Designing a nanobody against an aphid pyruvate kinase domain

The target is a pyruvate kinase C-terminal domain-containing protein from aphids (Aphidinae), and the sequence may cover just one domain of it.

Target sequence: MLCFQSKPKIDPAHAVSIGCVEVSFKCHAAAIIVITTSGLLAQLIARYRPRRPVLAIVRHGKSARKLSVWRNVIALQYIDPIENIWSKEIENRTRFAMDFGKRKGILHQGNLVLHMSCSKQNAGLTP

Starting nanobody: QVQLVESGGGLVQAGGSLRLSCAVSGRIDGYYLIGWFRQAPGKEREFVATIRLKYGSTLYADSVKGRFTISRDTAKNMVFLQMNSLKIEDTALYYCAVGGFPYSINGRLYFDIDYWGQGTQVTVSS

The predicted pose of the binder on its target:
Amino acid sequence: MLCFQSKPKIDPAHAVSIGCVEVSFKCHAAAIIVITTSGLLAQLIARYRPRRPVLAIVRHGKSARKLSVWRNVIALQYIDPIENIWSKEIENRTRFAMDFGKRKGILHQGNLVLHMSCSKQNAGLTP
Amino acid sequence: QVQLVESGGGLVQAGGSLRLSCAVSGRIDGYYLIGWFRQAPGKEREFVATIRLKYGSTLYADSVKGRFTISRDTAKNMVFLQMNSLKIEDTALYYCAVGGFPYSINGRLYFDIDYWGQGTQVTVSS
């Protein structure tokens, strides 16, 4: 994320998204895994045109279909039991996304993957 | 290794009920889900209902919520689809399927299915 630092006129969500995409280029990430509630973070990352798939993990089918119209976004609907501990929820969704990526041939052993998620207090506001 | 045989299709009047069965041979515990898909004439195959094998949770297409119920009898290795309040639009060839990660690309929902049955015809008349 050091490739781009926001100037005062760039809001933090856009800056993080630009940085995510730039890091994915520099480290040759095989995919960007995004754990999101509303889909906004995944949309912003997709806007900056990563070369590799964005795996967006949401719980609602409507959110998944809506996100999937963005270029290079594969939206996964996560239907396993809800985890009350947010860090565990992130871990479980991340494992789900990794399993999907391996099955589809997107990910192989030794590949680098970028993970993007909101903090616990922002889970429902800016996923 | 996994074979799926559907039965219970037929002709039924609108508003009626029908119960589909899927006999499963082979082990499916290592797959993500099992469920029902359908294909109406001139349309693409679409998701109807699935059970998450590990947890037993269910997922339904919006068009069938409240009318269809998927269930599983693990002892008999069978999966069922109870179809109530049938509409003419439910007319289709119904398939049992195993595998499947639900994902969406370009606004369309896909399932990564490993095994399909041969299908059973459901025809709903007015």

The site centres on the target's strand V73–Y78 and the loop I79–P81 that follows. Beside them lie helical surfaces, one carrying R65, S68 and V69, another F96, F100, R103 and K104. Residues are numbered sequentially along each chain, without an antibody numbering scheme.

All structures and changes in binding here come from computation, not experiment. Each mutant is compared with the parent sequence, the best design so far. Substitutions are always in the nanobody, and target residues are identified as such.

Mutant 1. What happens when CDR3 takes D112Y and D114F? Prediction: the mutant ranks far worse. In the parent, both aspartates form salt bridges with target R103, and D112 also pairs with target K104. The mutant cannot be placed reliably, plausibly because neutral rings cannot replace those charge pairs.

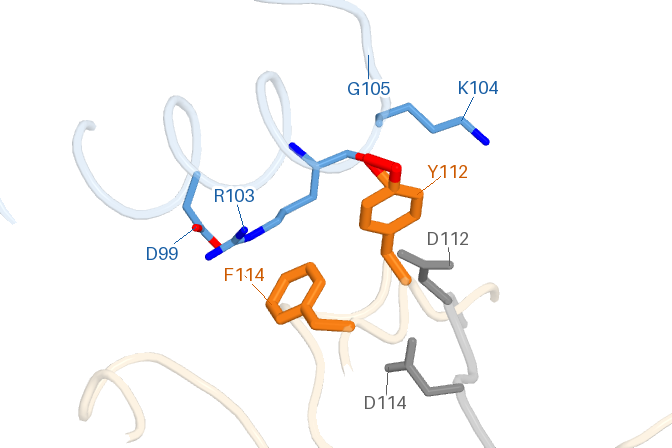
D112Y and D114F near target R103 and K104, with old side chains gray, new ones orange and target residues blue, as in all close-ups. The close-ups each come from a single predicted structure, whose polar contacts are dashed; a bond that most other predictions lack is treated as absent in the text.

Mutant 2. How do R52F and S57V in CDR2 fare alongside F101S and G107D in CDR3? Prediction: this is expected to be a much weaker binder. R52's salt bridge to target D80 goes, as does the F101 ring that lies against target F96, F100 and R103. No dependable binding geometry emerges, and the four effects cannot be separated.

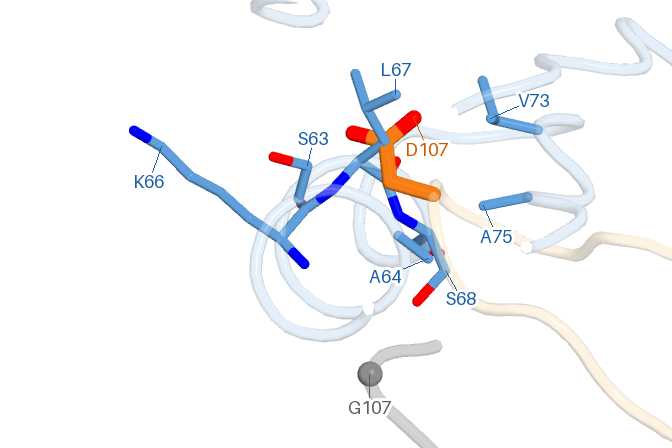
G107D, laid onto the parent's pose, near target A64, L67 and S68.

Mutant 3. What about Y32L in CDR1 with R52M, Y55R and S57D in CDR2? Prediction: the combination is very harmful. In the parent, Y32, R52 and Y55 together cover the target's I79–P81 loop. The mutant's position is uncertain, but removing two rings and a salt bridge probably undermines that hold.

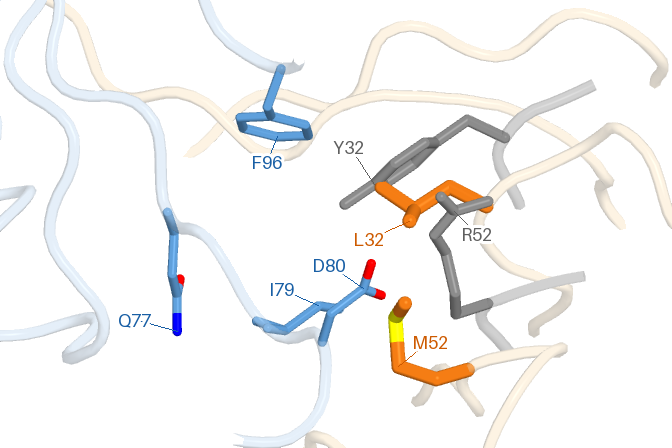
Y32L and R52M near target I79, D80 and F96.

Mutant 4. What do S104Y and N106G do in CDR3? Prediction: the modelled interaction gets stronger. Both positions keep their backbone hydrogen bonds, to target A75 and S68 respectively. The tyrosine adds packing against target G61, A64 and R65, which may outweigh the lost salt bridge between framework D62 and target R65. This mutant becomes the parent.

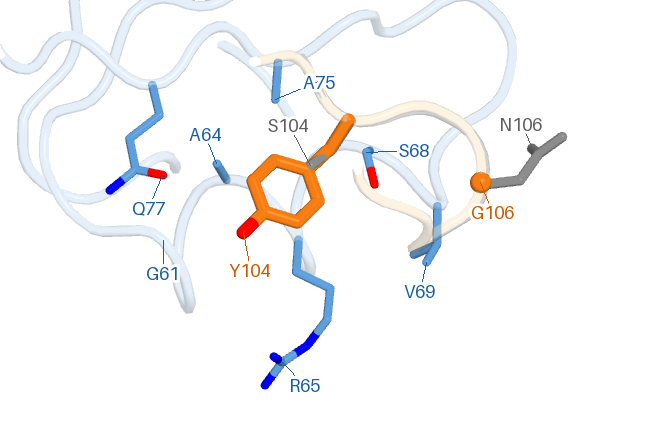
S104Y and N106G near target G61, A64, R65 and S68.

Mutant 5. How does the design respond to S57G and Y104F? Prediction: the pair is harmless, ranking about the same. Position 57 gives up a hydrogen bond to the backbone of target I79. F104 loses touch with target G61 but still rests on target A64 and R65, so the hydroxyl appears dispensable. The parent stays.

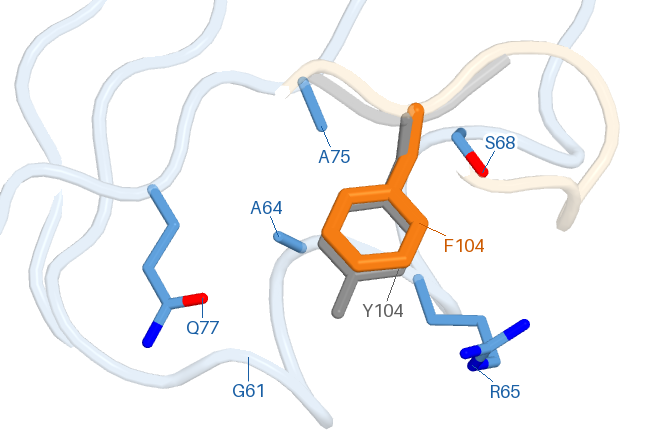
Y104F near target G61, A64 and R65.

Mutant 6. What follows from Y103M and G107E in CDR3? Prediction: binding is much weaker. Y103 lies on target I74 and F100 and hydrogen-bonds to target K104, whereas methionine touches target L76 and F100 without that bond. E107 meets target R65, but the nanobody shifts, and positions 106 and 107 lose their hydrogen bonds to target S68.

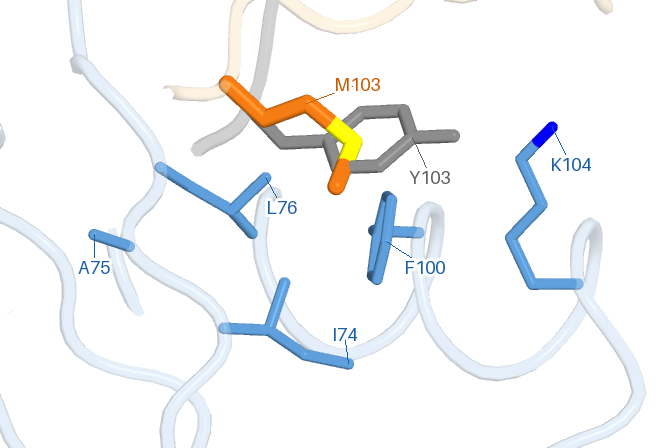
Y103M near target I74, L76, F100 and K104.

Mutant 7. Where do L59S in CDR2 and P102I in CDR3 lead? Prediction: the mutant ranks worse. I102 gains packing and a backbone hydrogen bond with target Q77, but the small serine loses L59's contact with that same residue. Losing proline may also loosen CDR3.

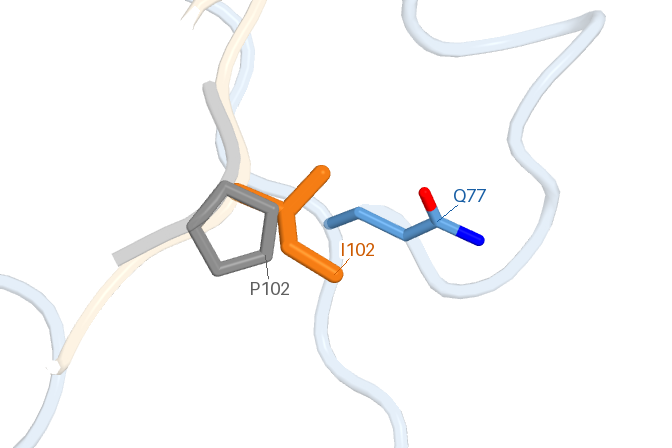
P102I beside target Q77.

Mutant 8. What is the effect of Y103K and G106M? Prediction: the modelled interaction gets far weaker. Lysine still reaches target I74 and F100, but loses the hydrogen bond to target K104 and brings positive charge toward a basic patch. M106 adds contact with target V69, while D112's salt bridge to target R103 disappears.

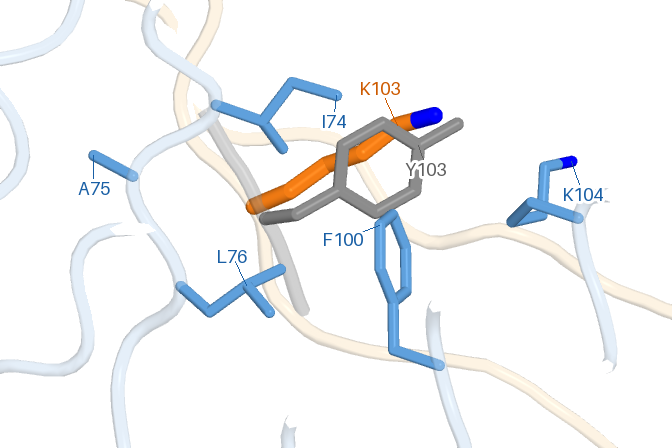
Y103K near target I74, F100 and K104.

Mutant 9. What comes of G99L and G106Y in CDR3? Prediction: this is expected to be a stronger binder. Y106 keeps the backbone bond to target S68 and adds packing on target V69 and R71. L99 makes no lasting contact, but may reshape the loops: Y31 now meets target F96 and D99, L33 meets target I79, and F101 leaves target F100. Both substitutions carry forward.

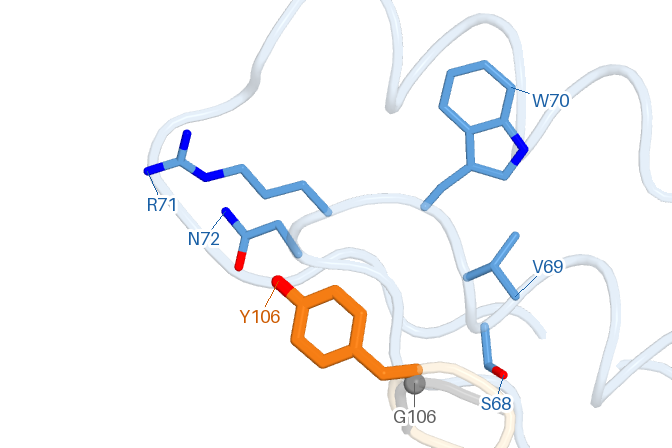
G106Y near target S68, V69 and R71.

Mutant 10. How does Y32L combine with F101Y? Prediction: binding is weaker. The parent's F101 nestles among target Y78, I79, D80 and F96, but here tyrosine keeps only the last of these. Although Y32 only grazes the target, its neighbours Y31 and L33 lose contacts, hinting that it supports CDR1.

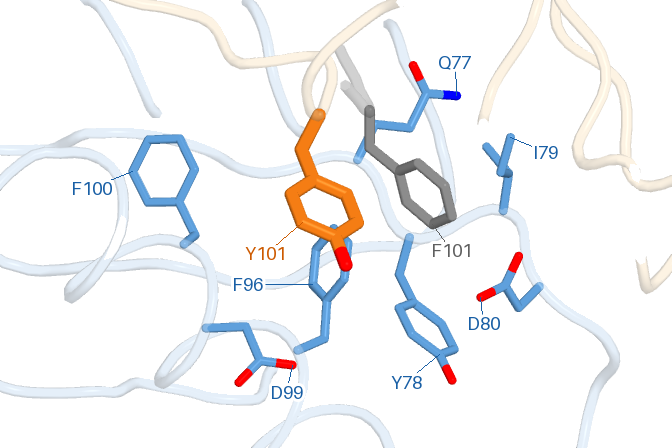
F101Y near target Y78, I79, D80 and F96.

Mutant 11. What results from R52S and L53W in CDR2 with Y106G and L109I in CDR3? Prediction: the mutant ranks far worse. Serine reduces the salt bridge with target D80 to a hydrogen bond, and glycine gives up packing on target V69 and R71. Positions 53 and 109 have no stable target contact before or after, so any effect there is likely indirect.

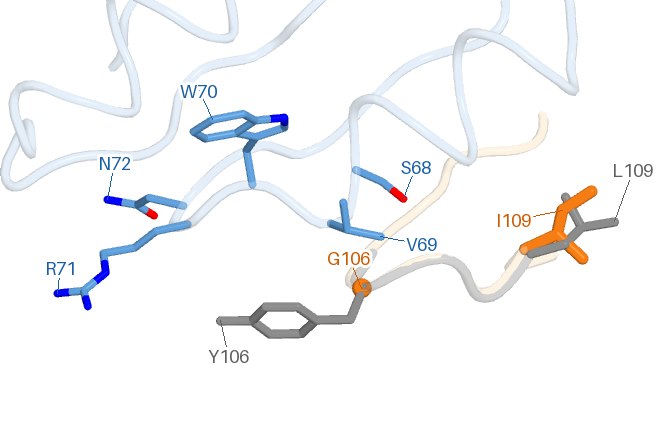
Y106G and L109I, with target S68, V69 and R71.

Mutant 12. What if the adjacent CDR3 tyrosines change, through Y103I and Y104R? Prediction: the pair is highly harmful. The parent's rings cover target I74, L76 and F100 on one side and target G61, A64 and R65 on the other. No convincing complex forms without them, and the arginine may also be repelled by target R65.

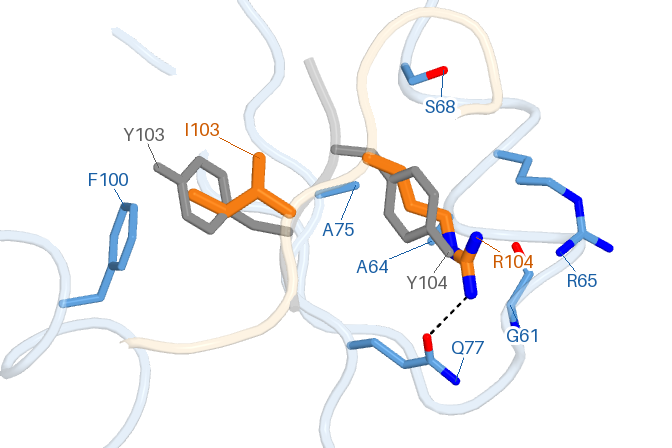
Y103I and Y104R near target A64, R65 and F100.

Mutant 13. How do R52K and F101M compare with the parent? Prediction: the modelled interaction gets weaker. Lysine preserves the salt bridge to target D80. Methionine keeps contact with target F96 but not Y78, I79 or D80, suggesting that a flexible chain fills this space less well than a ring.

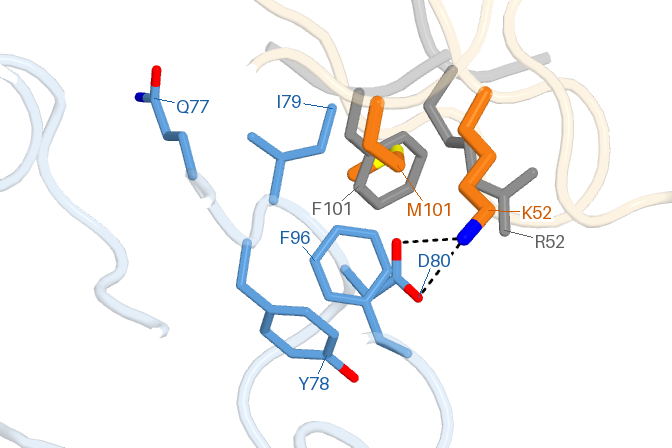
R52K and F101M near target I79, D80 and F96.

Mutant 14. What happens with F101Y, Y106G, R108K and L109R, all in CDR3? Prediction: the mutant ranks better. This time Y101 keeps all of phenylalanine's packing and adds a hydrogen bond to target D80, so its fit seems to depend on the surrounding sequence. G106 gives up side-chain packing but retains the backbone bond to target S68. K108 only brushes the target and R109 has no settled contact, leaving their contributions unexplained. All four enter the parent.

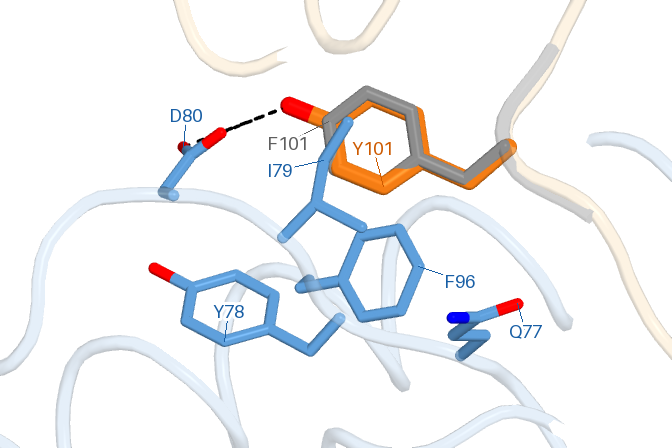
F101Y near target Y78, I79, D80 and F96.

Mutant 15. What do Y31E in CDR1 and G107Y in CDR3 bring? Prediction: this is expected to be a weaker binder. Glutamate loses Y31's packing on target R95, F96 and D99, and that aspartate may repel it. Y107 gains contacts with target R65 and V69, but the pair is still a net loss.

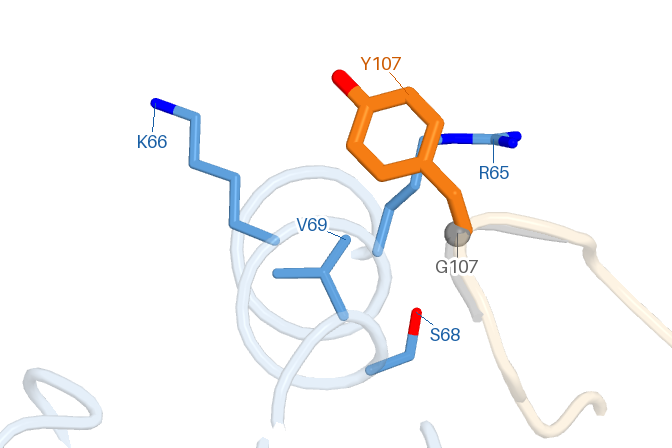
G107Y near target R65, S68 and V69.

Mutant 16. How does the design take Y55F, Y101I, Y103H and Y104L? Prediction: binding is far weaker. F55 keeps its contacts with target D80 and P81. However, I101 and H103 lose the hydrogen bonds to target D80 and K104 respectively, and L104 no longer reaches target G61. Shrinking three CDR3 side chains together probably leaves a looser fit.

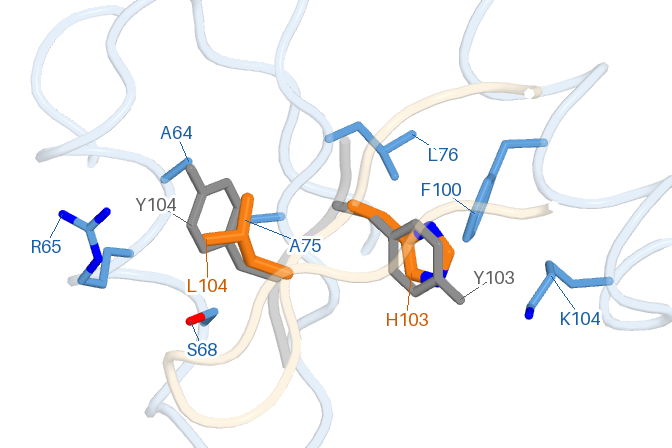
Y103H and Y104L near target A64, R65, F100 and K104.

The best design overall is mutant 14, which ranks far better than the start. It carries G99L, F101Y, S104Y, N106G, R108K and L109R, and its interface is modelled with confidence.

Final nanobody: QVQLVESGGGLVQAGGSLRLSCAVSGRIDGYYLIGWFRQAPGKEREFVATIRLKYGSTLYADSVKGRFTISRDTAKNMVFLQMNSLKIEDTALYYCAVLGYPYYIGGKRYFDIDYWGQGTQVTVSS

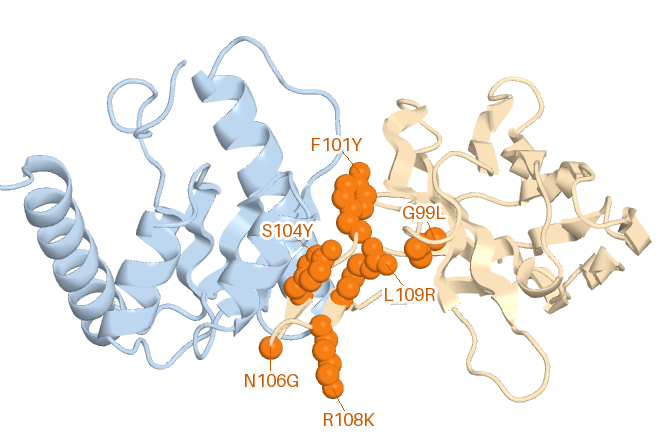
The final complex, with the target pale blue, the nanobody pale orange and side chains that differ from the start as orange spheres.

What does this target want from a binder? No substitution is tested alone, so the lessons are inferences. The predictions favor a CDR3 whose backbone hydrogen-bonds to target Q77, A75 and S68, with aromatic side chains around that contact. These are tyrosine or phenylalanine at 101 between target F96 and D80, tyrosine at 103 reaching target F100 and K104, and tyrosine or phenylalanine at 104 against target A64 and R65.

Around this core, the predictions favor complementary charges, with R52 facing target D80, and D112 and D114 facing target K104 and R103. Y31, Y55 and L59 supply further packing. Position 106 bonds through its backbone and accepts either glycine or tyrosine, depending on context.

They disfavor removing the rings at 101, 103 and 104, neutralizing the salt bridges, or replacing G107, since every mutant that does so ranks worse.